The target is the chemotaxis protein CheW from Eubacteriales.

Target sequence: MEANEEIIENKIDDLYMVFIINNQKYALSSKYIIEIIEMLPITKVPFLPNYMKGIINLRSTIIPVMDARMRFDMEPIAYNERTCIIIIENDSNKIGLIVDAVNEVINISPTQSMNMNSNNDESKENFIKGVSEINDEVQLILDCDSLMKIVEDIKNEINE

Starting minibinder sequence: NKMSKEFVERVEELAELLYAFIKNLLKGDESVTEEKKAKWLLRLIKEEYKDEDDEDAIRLKEAAEELIKEPLTLDEAYEKIIEFINQ

Modelled complex:
Amino acid sequence: MEANEEIIENKIDDLYMVFIINNQKYALSSKYIIEIIEMLPITKVPFLPNYMKGIINLRSTIIPVMDARMRFDMEPIAYNERTCIIIIENDSNKIGLIVDAVNEVINISPTQSMNMNSNNDESKENFIKGVSEINDEVQLILDCDSLMKIVEDIKNEINE
Amino acid sequence: NKMSKEFVERVEELAELLYAFIKNLLKGDESVTEEKKAKWLLRLIKEEYKDEDDEDAIRLKEAAEELIKEPLTLDEAYEKIIEFINQ
């Protein structure tokens, strides 16, 4: 048995939101999701990486937003009526993730997924922690905690 | 000497938005000093107007440059910018 396998077994959060980036299905655990909204006006913030498009004002809460295509080094597209912002939060950080479209919520049990390790992506961050195949459909399982480490990068810029 | 009403409203909206952004981003984070937060706010304001060369924008950028030299808290930097543009 491969020693690096990590089992996703939190049954309370076996629910995943499936979304689309560049015609590829991704999934992230619903435990990180606060809400999913349509595009709002984005105010650009200087000195942030280009994939950090800026900030939005969601009912008087200011939330930084990240373009998922740009974060994954993909070709950016113009936003349209299917474009969504997935508001995600962990213990310390809240961000909006701009995606091409959202599909549905599905159940992915630990037995329906396989952990992945990336061996040679030291120069490029790896935000995929697993893969699932359900009814011949493949979803790449997003590592939300790794993705949300951008807040630490921003803090380092402030301390310069 | 007096800034246009339209310019003042624009700066107020920007400053409030950036102030709230910094506060929310760093809520509960003790690794960044108030002085660094204040400087970041002032730098962001200055950067937003970097390509504007009208008199009001020049005065704002110069005021922000002077305030960066002071040991201000985030709240103080925000308040001083608001006071400056409304005088």

Every structure and binding effect here is computed, not measured.

In this binder, p.Asp29Ile is predicted to reduce binding. The change replaces an acidic side chain in a binder loop with a branched, hydrophobic one. Aspartate often suits loops better than isoleucine does, but neither version can be placed reliably on CheW, so contacts cannot explain the loss. The starting design remains the incumbent, the best so far.

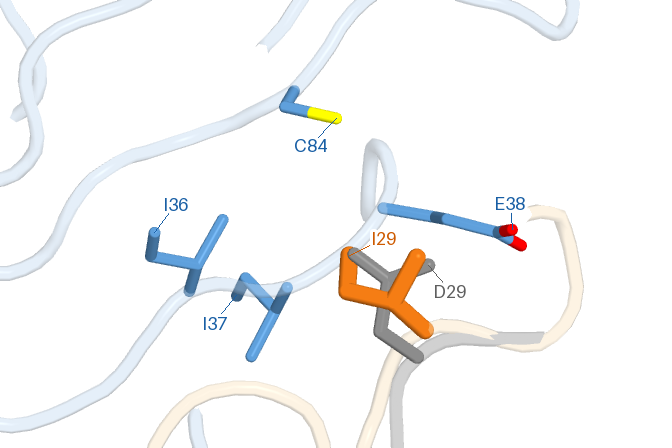
The change p.Asp29Ile near CheW's Ile36, Ile37, Glu38 and Cys84, with the old binder laid onto the new pose, the old side chain gray, the new one orange and target residues blue. In every panel, a dashed line is a polar contact in that particular model; some don't hold up in repeat predictions, and the text doesn't count them.

The short version for p.Glu47Ile: likely worse binding. The binder's second helix gives up a negative charge for a nonpolar group. With the docking uncertain before and after, there is no dependable contact to blame, and the change is dropped.

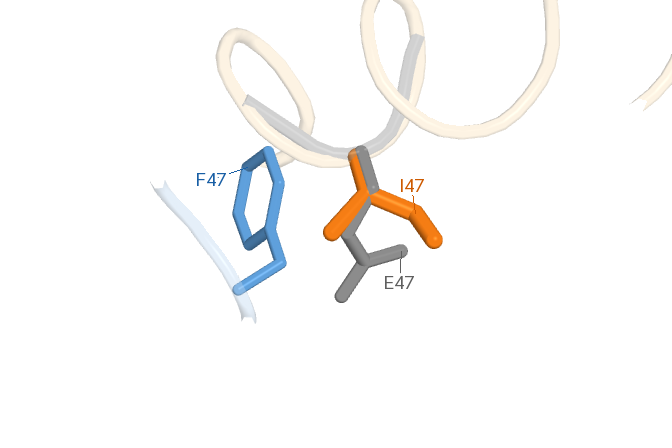
The change p.Glu47Ile beside CheW's Phe47, with the old binder superimposed on the new pose.

In the same helix, p.Trp40Ile is expected to weaken binding. Isoleucine offers much less surface than tryptophan's double ring, which might cost some packing. That is only a guess, since neither design settles convincingly on the target. The binder keeps Trp40.

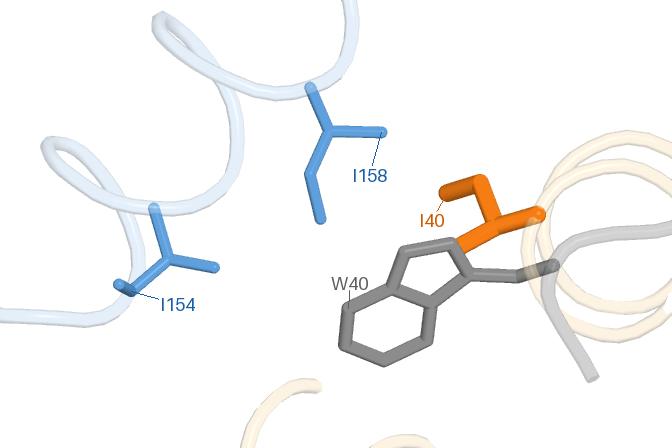
The change p.Trp40Ile with CheW's Ile154 and Ile158.

The predicted affinity with p.Glu47Leu trails that of the incumbent. Leucine generally fits a helix better than isoleucine, yet both lose at binder position 47, so isoleucine's shape is probably not the whole problem. Glutamate's charge or reach may matter, though the poses are too doubtful to say. Glu47 stays.

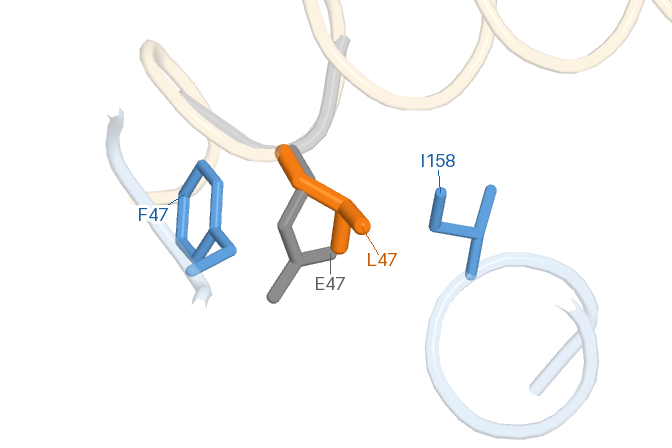
The change p.Glu47Leu with CheW's Phe47 and Ile158, the old binder overlaid on the new pose.

As for p.Leu26Gln, the modelled binder ends up binding worse. A hydrophobic side chain in its first helix becomes a polar amide. Neither residue has a trustworthy partner on CheW, so the cause is unresolved and the incumbent stands.

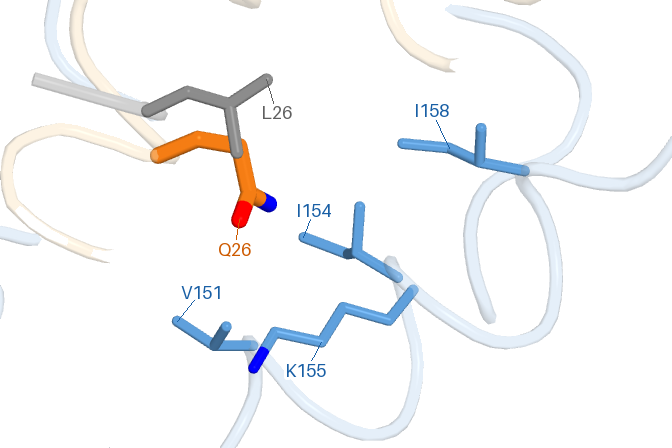
The change p.Leu26Gln among CheW's Val151, Ile154, Lys155 and Ile158.

Think of p.Leu26Phe as a roughly neutral change for predicted binding. Phenylalanine keeps this binder position nonpolar while adding bulk and an aromatic ring. The site seems to tolerate that, but the binder's placement is still uncertain, and the change is not adopted.

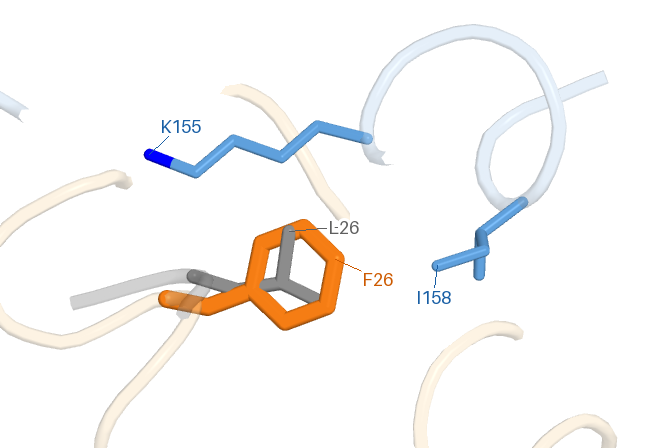
The change p.Leu26Phe next to CheW's Lys155 and Ile158.

In this binder, p.Leu26Val leaves computed binding about the same. A smaller hydrophobic residue thus does as well as a larger one, suggesting that exact size matters little here. There is still no reliable pose to check that against, and the binder retains Leu26.

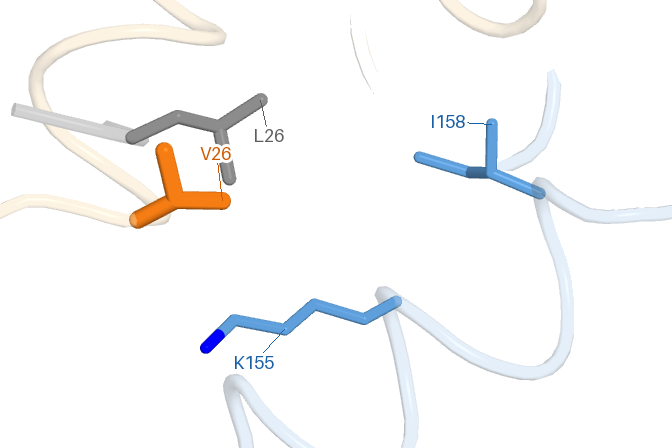
The change p.Leu26Val with CheW's Lys155 and Ile158.

The short version for p.Leu26Lys: likely worse binding. The docking remains unsettled, but the variants now form a pattern. Phenylalanine and valine match leucine, while polar glutamine and charged lysine fall behind. A reasonable inference is that binder position 26 needs to be hydrophobic, and the leucine stays.

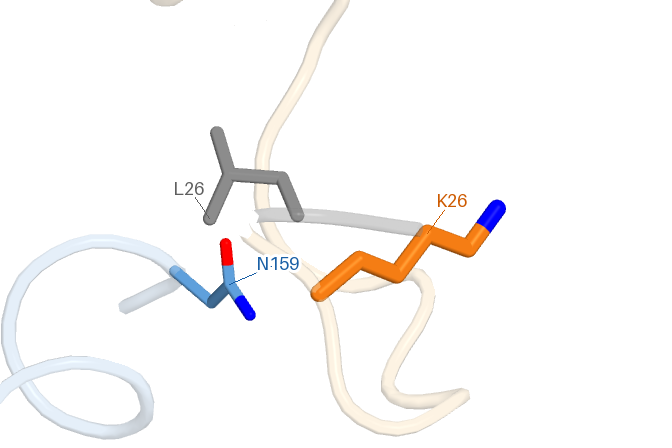
The change p.Leu26Lys near CheW's Asn159, with the old binder laid onto the new pose.

The change p.Val32His is expected to weaken binding. It puts a larger, more polar ring in place of a compact hydrophobic side chain in a binder loop. No dependable contacts account for the result, and the starting design is still the incumbent.

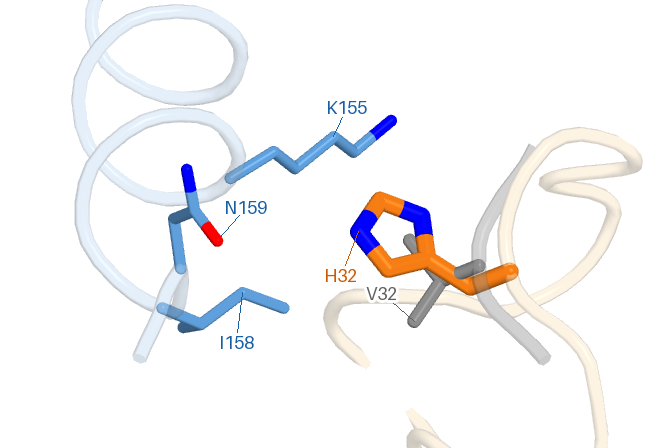
The change p.Val32His with CheW's Lys155, Ile158 and Asn159.

The predicted affinity conferred by p.Phe21Trp far exceeds that of the incumbent. With phenylalanine at this position in the first helix, the binder has no well-defined place on the target. With tryptophan it does, and the new ring rests against CheW's Val45, Leu48, Ile55, Ile62 and Ile154.

These target residues come from strands, a loop and a helix, and together they form a hydrophobic patch. Tryptophan's broader ring plausibly covers that patch more fully than phenylalanine can, anchoring the binder in one orientation. The Trp21 design becomes the incumbent.

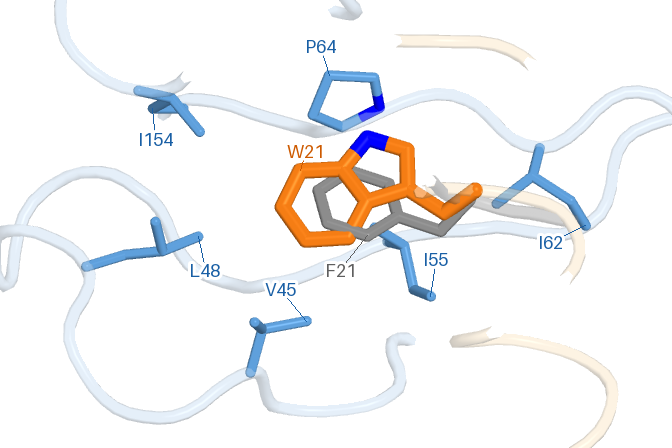
The change p.Phe21Trp among CheW's Val45, Leu48, Ile55, Ile62, Pro64 and Ile154.

As for p.Glu47Ile, now tried alongside Trp21, the binder ends up with far worse predicted binding. In the incumbent, the binder's Glu47 lies against Pro46 and Phe47 in a CheW loop. After the change, the whole binder loses its reliable placement.

Nonpolar neighbours might seem to invite isoleucine, but glutamate has a nonpolar stem of its own. It may lay that stem against the target's rings while keeping its charged tip in water. This would also fit the earlier losses with isoleucine and leucine. The change is discarded.

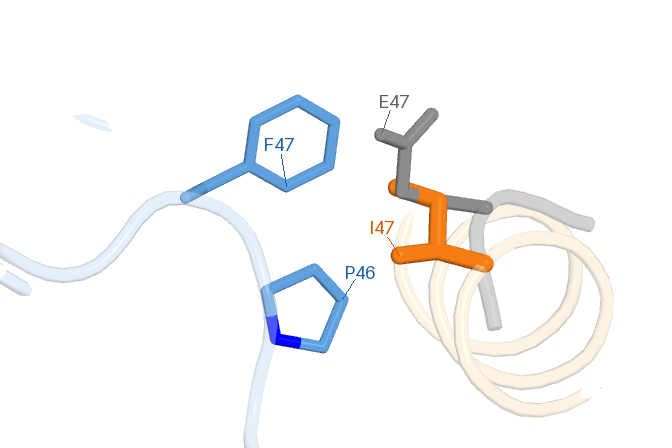
The change p.Glu47Ile beside CheW's Pro46 and Phe47.

Think of p.Leu25Tyr as a large downgrade to predicted binding. Leu25, in the binder's first helix, touches CheW's Lys155, a helical residue whose long carbon chain can suit a hydrophobic partner. With tyrosine, the complex no longer has a convincing arrangement. The longer, rigid ring may not fit the available space, and the binder keeps Leu25.

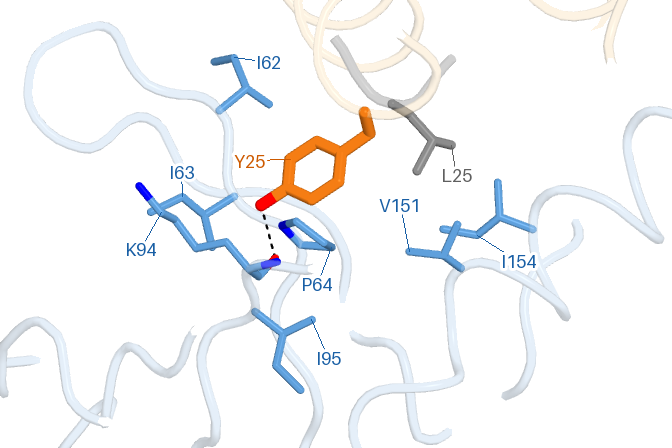
The change p.Leu25Tyr with CheW residues including Ile62, Pro64, Ile95, Val151 and Ile154.

In this binder, p.Asn24Gln greatly boosts predicted binding. Asn24, about one helical turn from the binder's Trp21, makes no lasting contact with the target. Gln24 forms a hydrogen bond to the backbone of CheW's Ile62, a strand residue, and also nestles against it.

Glutamine carries the same amide as asparagine on a chain one carbon longer, and that extra reach probably brings the backbone within range. The binder's Trp21 loses its contact with CheW's Leu48, but the design comes out well ahead anyway. The new incumbent carries Trp21 and Gln24.

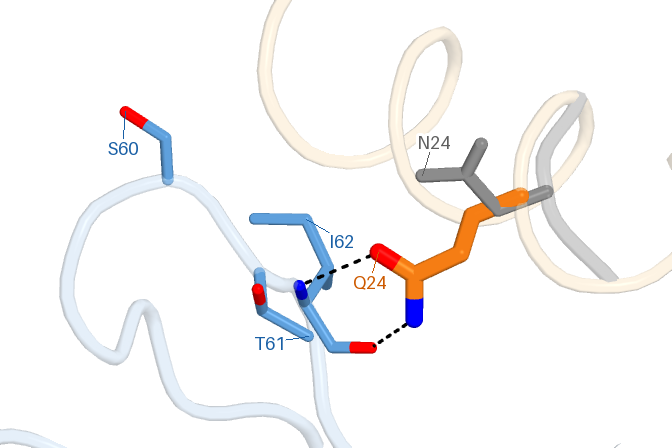
The change p.Asn24Gln alongside CheW's Ser60, Thr61 and Ile62.

The short version for p.Glu70Lys: likely no real change in binding. This reverses a charge in a binder loop, where neither glutamate nor lysine consistently touches CheW. Being off the interface probably explains why such a sharp chemical switch does so little. It is not carried forward.

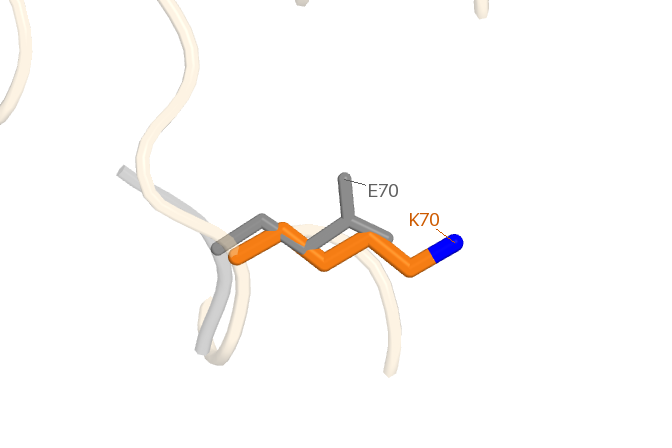
The change p.Glu70Lys, with no CheW residue close enough to be drawn.

The change p.Leu44Val is expected to improve binding. Leucine and valine at this spot in the binder's second helix both meet CheW's Pro46 and Phe47, so the contact differences lie elsewhere. The binder's Leu18 now reaches CheW's Val45, and the binder's Trp21 picks up CheW's Pro64, while the binder's Trp40 parts from CheW's Phe47.

One reading is that the shorter side chain lets the binder shift, seating its first helix more snugly on the hydrophobic patch. The change joins the incumbent.

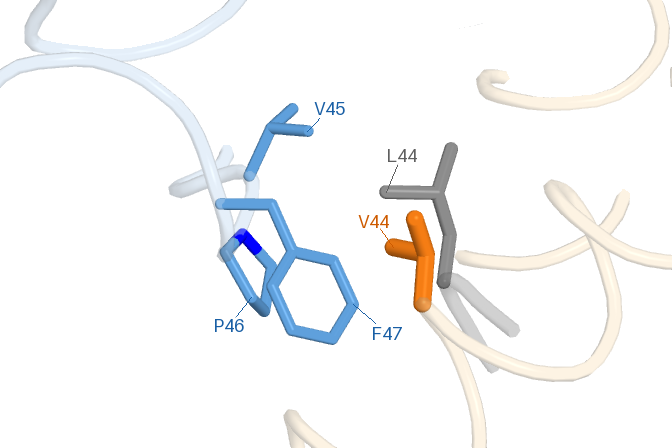
The change p.Leu44Val with CheW's Val45, Pro46 and Phe47.

The best design overall combines p.Phe21Trp, p.Asn24Gln and p.Leu44Val. It is predicted to bind far better than the starting design, and its interface is modelled with confidence.

Final sequence: NKMSKEFVERVEELAELLYAWIKQLLKGDESVTEEKKAKWLLRVIKEEYKDEDDEDAIRLKEAAEELIKEPLTLDEAYEKIIEFINQ

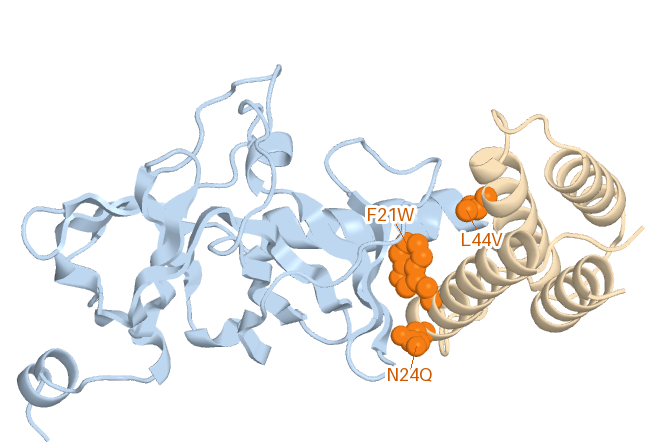
The whole final complex, with CheW pale blue, the binder pale orange and the side chains that differ from the start as orange spheres.

Against CheW, the predictions favor a large aromatic anchor in the binder's first helix: tryptophan at position 21, covering the target's Val45, Ile55, Ile62, Pro64 and Ile154. They also favor an amide with enough reach at binder position 24, where glutamine in the final model hydrogen bonds to the backbone of the target's Ser60 and Ile62. Leucines surround this pair, with binder positions 17 and 18 meeting CheW's Thr43, Asn57 and Val45, and positions 25 and 26 meeting the target helix that carries Lys155 and Ile158.

In the binder's second helix, the predictions favor a compact valine at 44 and glutamate at 47, both against CheW's Pro46 and Phe47. The binder's Trp40 rests on the target's Ile158, while its Lys36 and loop residue Val32 contact the target's Asn159. Lys36 also supplies hydrogen bonds there, although it, like Leu17 and Leu18, is untested by any trial.

The binder changes that the predictions disfavor are tyrosine at 25, polar or charged residues at 26, isoleucine at 29 or 40, histidine at 32, and isoleucine or leucine at 47. Extra bulk or hydrophobicity does not help everywhere, and the predicted gains come from keeping a position's chemistry while adjusting its size: a broader ring at 21, a longer amide at 24 and a shorter hydrophobic side chain at 44.